Designing a minibinder for the transcriptional regulator MntR

Target sequence: MTDDTTQPAPHEGAERFNQARAAQSVAVLEDYAEMIDDLIAELGEARITDIAARMGVTHPTAIKAVGRLKREGLAMSRPYRGVFLTEAGAALAARVRARHRVVVDLLVAVGVPQDTAEIDAEGLEHHVSDVTLRAFEAFLRRA

Starting binder sequence: SRRRRRRRRRRARRLFILFLQILRSIGNADEVEAYLQEFLRLFKAGDIEKAEEFLRRIRRRSR

Backbone model:
């Protein structure tokens, strides 16, 4: 019987802001890691121009996002070769892709047409925690 | 009719996002699975009002 009616301290309010901002920032990193992985697979390289075009953002925005990936150890760049994922970045892209598939399959299992499920999954997948993802997988195994 | 379908889809997607956010605050895997089964049943049936009521109820319990 936990009592969670404790008034939040000002520090707790700031932590909620930071958590929401961090969650959105993580979603951005996930999207860019997946996009870079896609571009390398499709074109053999991931240039800032192509990243910006695919993400629907400006070049400065793409540069800033790639810079974040580099600071997190997820990406690197080389002159004349574009952007590459580190081992950690490639693992992140793989996890994002696998999660996307699970969310799509779940939506299809509950009656969403395949094409619609692909679109809806993109808006939903960043909200899926690891515990929830495992629950999705368990649901699909019983289906 | 297309406009009504698009508005319904957006509402359903928003509701699903809210559900996922509620689940994130729940640490018990058995509880998450139980809530998931009930929510997905309501979602598949297309009963947005009952799904909304369900979410209000579980949110109240988790406070």
């Amino acid at each position: 019987m936990t009592d969670d009616t404790t008034q939040p301290a000002p520090h707790e309010g700031a932590e909620r802001f930071n958590q929401a901002r961090a969650a959105q920032s993580v979603a951005v990193l996930e999207d860019y890691a997946e996009m870079i992985d896609d571009l390398i697979a499709e074109l053999g390289e991931a240039r800032i121009t192509d990243i910006a075009a695919r993400m629907g953002v400006t070049h400065p925005t793409a540069i800033k996002a790639v810079g974040r990936l580099k600071r997190e150890g997820l990406a690197m760049s080389r002159p004349y070769r574009g952007v590459f994922l580190t081992e950690a970045g490639a693992a992140l892209a793989a996890r994002v892709r696998a999660r996307h598939r699970v969310v799509v399959d779940l939506l299809v299992a509950v009656g969403v047409p395949q094409d619609t499920a692909e679109i809806d999954a993109e808006g939903l997948e960043h909200h899926v925690s690891d515990v929830t993802l495992r629950a999705f997988e368990a649901f699909l195994r019983r289906a | 009719s297309r406009r009504r379908r698009r508005r319904r889809r957006r509402r359903a997607r928003r509701l699903f996002i809210l559900f996922l956010q509620i689940l994130r605050s729940i640490g018990n895997a058995d509880e998450v699975e139980a809530y998931l089964q009930e929510f997905l049943r309501l979602f598949k049936a297309g009963d947005i009002e009952k799904a909304e009521e369900f979410l209000r109820r579980i949110r109240r319990r988790s406070r």

Every structure here is a computed model, and every binding outcome is a prediction drawn from those models rather than a measurement.

1. What does L23E + E33D, in the binder's first and second helices, do to the starting design? Computed binding goes down sharply. L23 only grazes the target's T132, whereas E23 hydrogen-bonds to both T132 and S129. The shorter D33, however, loses E33's salt bridge to the target's R142. The new bonds may not repay that loss and the cost of drawing water off a charged group. The starting design remains the parent.

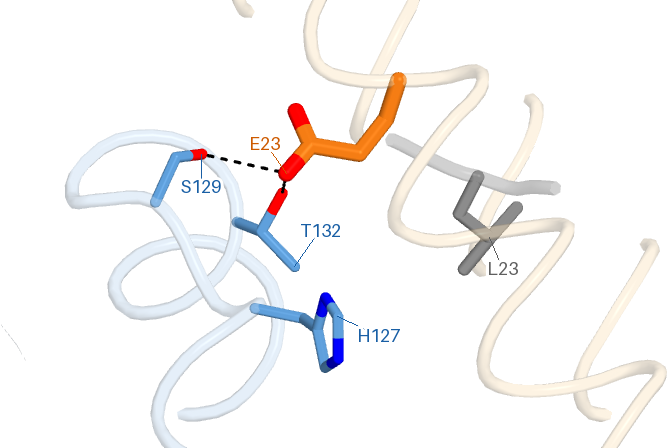
L23E near the target's H127, S129 and T132, with the old side chain gray, the new one orange and target residues blue. In every panel, a dashed line is a polar contact in that particular model; the text follows the consensus of the predictions, so the two can differ.

2. How does R13N + F16K, both in the first helix, compare with the parent? Predicted affinity falls steeply, and the binder has no reliable placement. In the parent, R13 forms a salt bridge with the target's D120, and F16 lies against its L107 and L124. Asparagine cannot form that bridge, and lysine brings a charge to a greasy patch. Either could be responsible, and neither is kept.

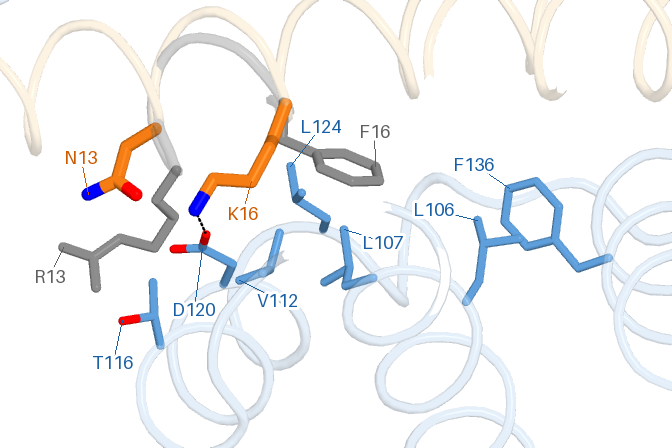
R13N + F16K, with target residues including L107, D120 and L124.

3. What follows from R9H + A34E, one change in each of the first two helices? Computed binding goes up. R9 hardly reaches the target's T116, while H9 rests against it and hydrogen-bonds to D120. Binder position 34 makes no lasting contact as either residue. The compact, polar ring is the likelier source of the gain, though the changes are not tested apart. This design becomes the parent.

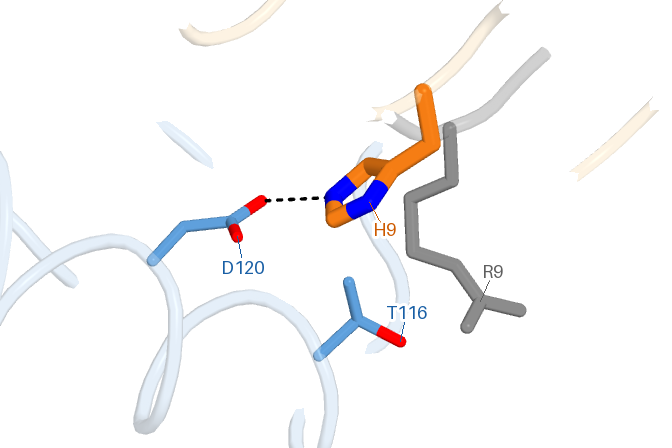
R9H beside the target's T116 and D120.

4. How does the second helix take E33L + Q37E? Predicted affinity falls. The salt bridge to the target's R142 passes from binder position 33 to E37, which still touches F139 as Q37 does. L33 keeps the contact with the target's A135 and adds F139. Meanwhile, the binder's V32 shifts off the target's V131, and R24 loses a backbone hydrogen bond to H126. Those shifts may outweigh the added packing, and the parent stays.

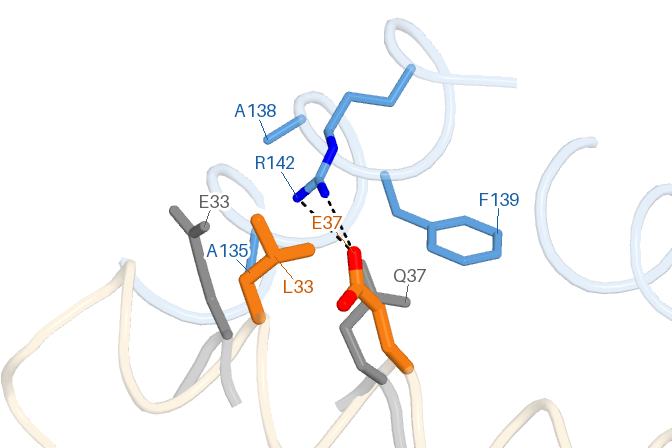
E33L + Q37E with the target's A135, A138, F139 and R142.

5. What happens with Q21M + L36F, in the first and second helices? There is a large drop in computed binding, and the model settles on no dependable arrangement. The parent's Q21 only brushes the target's H127, but L36 fits against A135 and F136. A rigid phenyl ring may be too bulky there, although the methionine cannot be cleared of blame. Both changes are dropped.

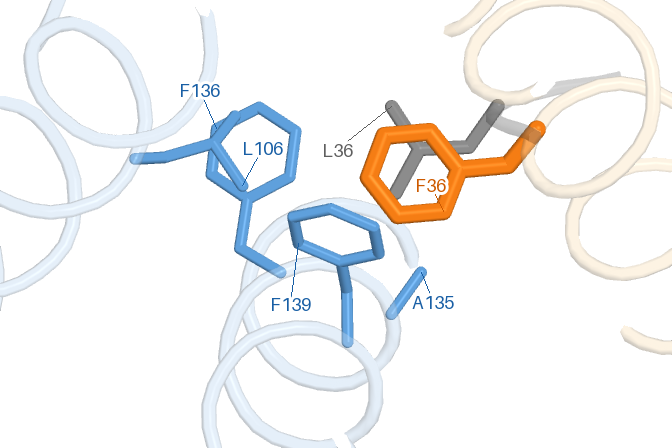
L36F among the target's L106, A135, F136 and F139.

6. Does V32W + L40I, both in the second helix, alter predicted affinity? It falls a long way, again with no trustworthy docking. In the parent, V32 meets the target's V131, and L40 nestles among L106, V110 and F139. Tryptophan is far larger than valine, and isoleucine branches closer to the backbone than leucine, so either might spoil the fit. The parent is retained.

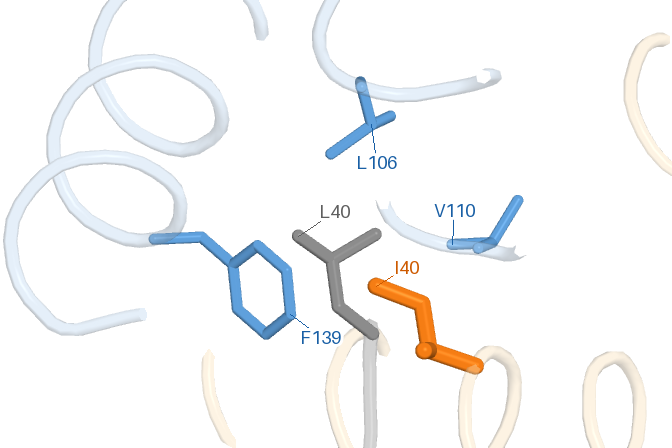
L40I near the target's L106, V110 and F139.

7. Where does A29Q + L40A, also in the second helix, leave computed binding? It stays about level. A29 scarcely meets the target's V131, whereas Q29 reaches A135 and hydrogen-bonds to R134. The small A40 gives up the target's L106 and V110, keeping only F139, while the binder's F16 picks up L106. A gain at position 29 may offset a loss at 40, or both effects may be small. The parent is unchanged.

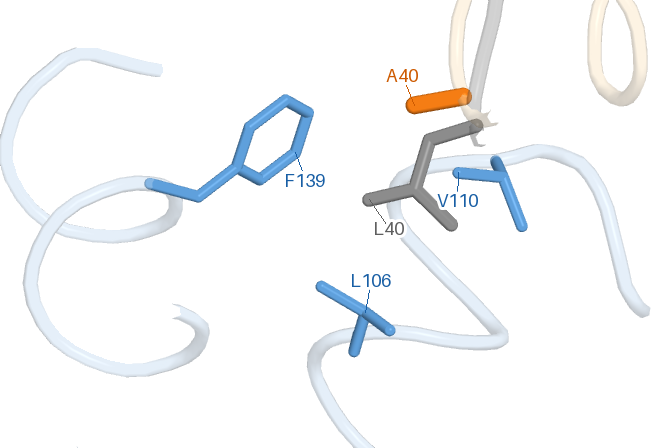
L40A with the target's L106, V110 and F139.

8. What comes of L23S + K44L, in the first and second helices? Predicted affinity falls markedly. S23 hydrogen-bonds to the target's T132, and L44 leans on V110 just as K44 does. Elsewhere, the binder's L36 loses the target's A135 and L40 loses L106, though other contacts form. As in design 1, a polar residue at 23 gains a bond in a poorer design, hinting that leucine matters more than its slight contact suggests. Neither change is kept.

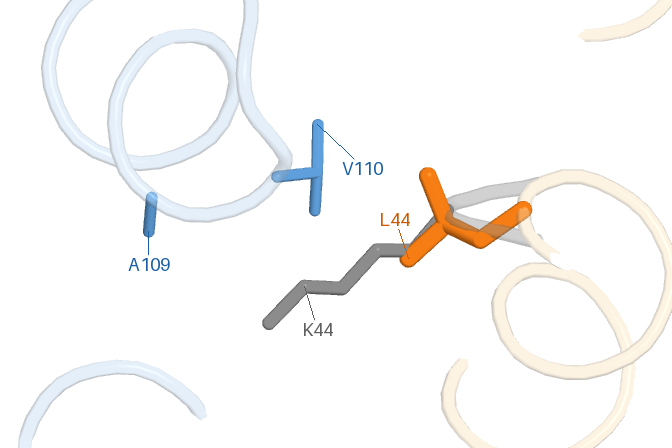
K44L beside the target's A109 and V110.

9. How does the binder fare with L20M + L40W, in the same two helices? Computed binding goes far down, and its position on the target becomes uncertain. The parent's L20 sits among the target's L124, H127, V128 and F136, and L40 among L106, V110 and F139. Flexible methionine may fill the first site less well, and tryptophan may overfill the second. The parent carries on.

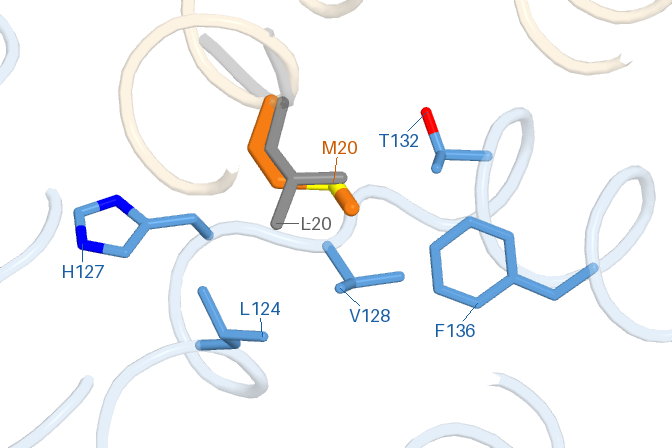
L20M laid onto the parent's pose, with the target's L124, H127, V128, T132 and F136.

10. What is the effect of R24Y + A29T, late in the first helix and early in the second? Predicted affinity falls. R24 hydrogen-bonds to the backbone of the target's H126 and H127, while Y24 lies along H127, V128 and S129 without those bonds. T29, like alanine, hardly touches the target's V131. The binder's H9 also loses its bond to D120, so packing may be a poor trade for these polar links. The design is set aside.

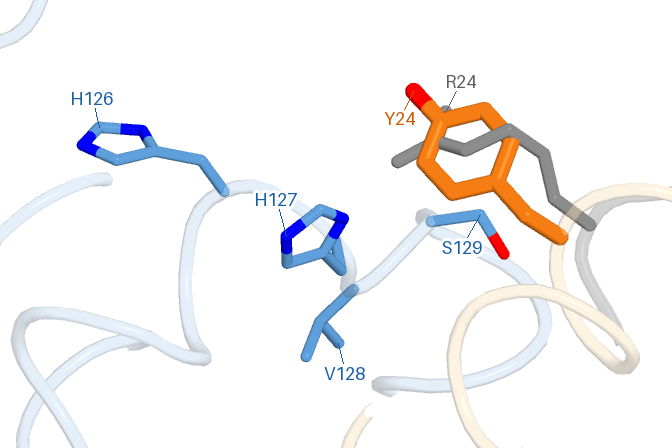
R24Y near the target's H126, H127, V128 and S129.

11. Which way does H9P + E33D, in the first and second helices, move computed binding? It goes down. P9 loses histidine's contacts with the target's T116 and D120, and proline also tends to disrupt helices. This time D33 keeps the salt bridge to the target's R142, though it no longer rests on A135. Position 9 seems the likelier cause, but aspartate may contribute. The parent stands.

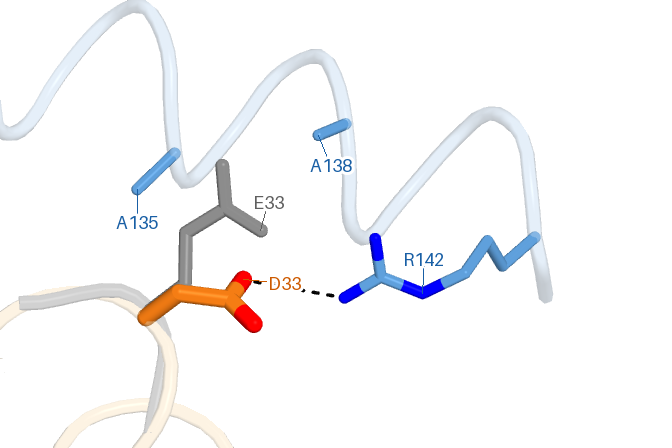
E33D with the target's A135, A138 and R142.

12. What about H9Q + R59W, in the first and third helices? Predicted affinity falls. Q9 holds neither of H9's contacts with the target's T116 and D120, and binder position 59 has no consistent target contact before or after. Glutamine suits a helix and can hydrogen-bond, so the result suggests that histidine's particular shape matters, though an indirect effect of tryptophan is possible. Neither change goes forward.

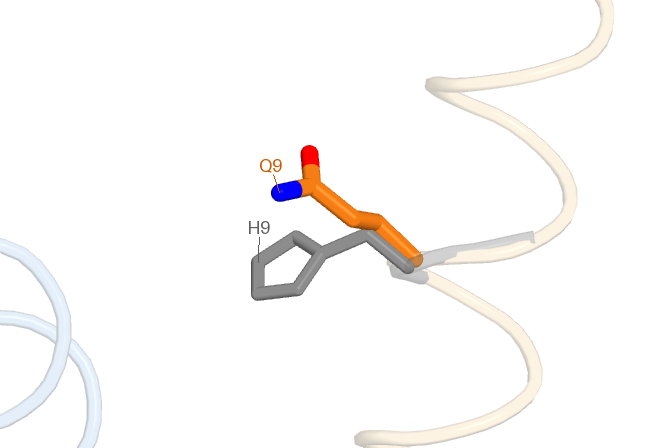
H9Q with the parent laid onto the new pose, where no target residue is close enough to be drawn.

13. How does R13I + A29Q, in the first and second helices, measure up? Predicted affinity rises. I13 rests against the target's D120 in place of arginine's salt bridge, and Q29 hydrogen-bonds to R134 and the backbone of V131. The binder's H9 gains the target's V112, and F16 gains L106 and F136, although R24 loses its bond to H126. Closer nonpolar packing and glutamine's longer reach may both help. This design is the new parent.

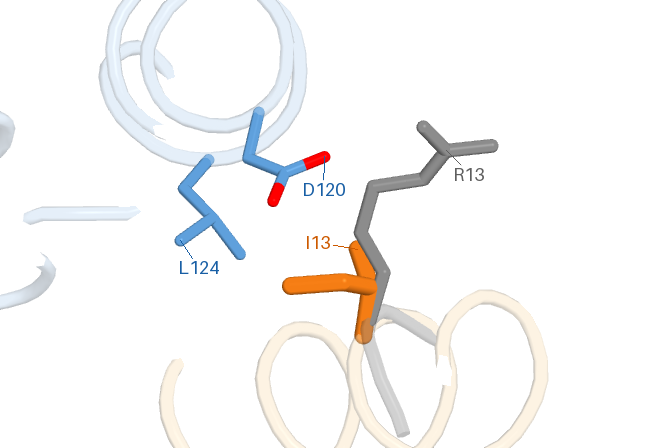
R13I near the target's D120 and L124, with the preceding parent laid onto the new pose.

14. What does L20I + R24V do in the first helix? Computed binding goes down heavily, leaving no credible bound position. In the parent, L20 fits among the target's L124, H127, V128 and F136, and R24 bonds to the H127 backbone. Both replacements branch near the backbone, which may strain the helix or fit the surface poorly, and valine's side chain cannot hydrogen-bond. The parent remains.

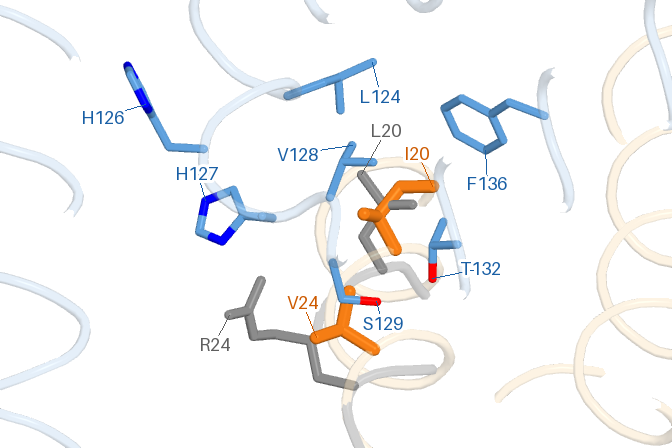
L20I + R24V laid onto the parent's pose, with target residues including L124, H127, V128, S129 and F136.

15. What results from L20N + Q37S, in the first and second helices? The fall in predicted affinity is large. N20 keeps only the target's V128, losing L124, H127 and F136, and the short S37 loses glutamine's contact with F139. The binder's I17 also comes off the target's L124, and F43 off V112. A polar amide probably suits the largely nonpolar site around position 20 badly. Both changes are discarded.

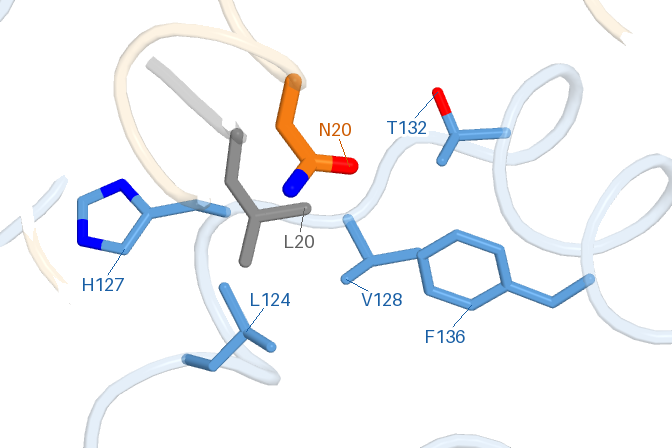
N20 replacing L20 among the target's L124, H127, V128, T132 and F136.

16. How does computed binding respond to I17T + R24E in the first helix? It barely moves. T17 keeps isoleucine's contact with the target's H127 but not with L124. E24 lies against H127, giving up arginine's backbone bond there and its contact with S129. The contacts do not explain why these losses cost so little. The parent is kept.

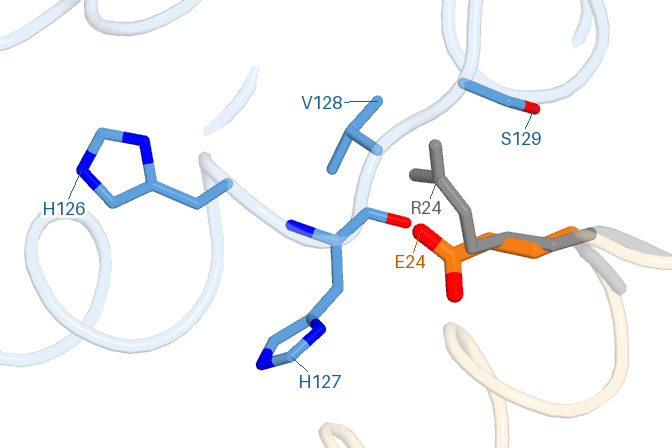
R24E beside the target's H126, H127, V128 and S129.

17. And R24E + G27E, in the first helix and the loop after it? Predicted affinity is essentially unchanged. E24 again trades arginine's contacts for packing against the target's H127, and E27 skims V131 just as glycine does. Together with design 16, this suggests that position 24 needs neither a positive charge nor the backbone bond in this parent. Neither change is adopted.

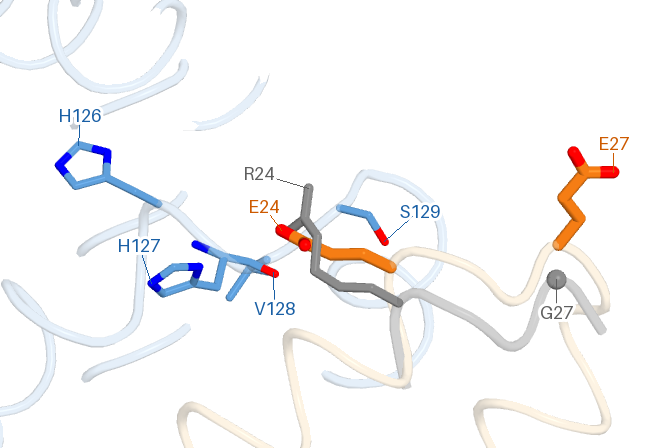
R24E + G27E, with the target's H126, H127, V128 and S129.

The best design by predicted affinity is design 13, which adds R9H + R13I + A29Q + A34E to the starting binder and has a confidently modeled interface.

Final binder sequence: SRRRRRRRHRRAIRLFILFLQILRSIGNQDEVEEYLQEFLRLFKAGDIEKAEEFLRRIRRRSR

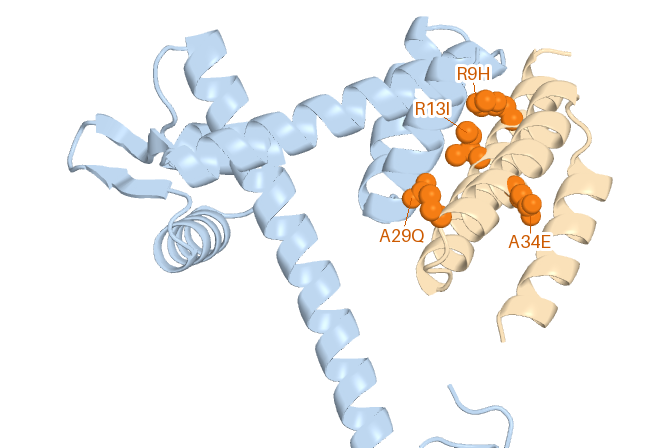
The whole final complex, with the target pale blue, the binder pale orange and the side chains that differ from the start shown as orange spheres.

The predictions favor a binder that lays two helices across MntR's largely nonpolar helical surface. On the first, F16 covers the target's L106, L107, L124 and F136, and L20 fits among L124, H127, V128 and F136. On the second, L36 meets the target's A135 and F136, and L40 meets L106, V110 and F139, flanked by the binder's V32 and F43. Leucine is the safest choice at 20, 36 and 40, although alanine at 40 is tolerated alongside Q29.

Around that core, the models favor histidine at binder position 9 to bond with the target's D120, isoleucine at 13 to pack against it, and glutamine at 29 to reach R134 and the V131 backbone. They also favor keeping the binder's L23 and E33, while 17, 24 and 27 allow some variation.

Because every change comes with a partner, the warnings are inferences. The predictions argue against charged or polar side chains at binder positions 16, 20 and 23, and against larger aromatic rings at 32, 36 and 40. An extra hydrogen bond or salt bridge is no guarantee of tighter predicted binding, particularly when the packing around it shifts.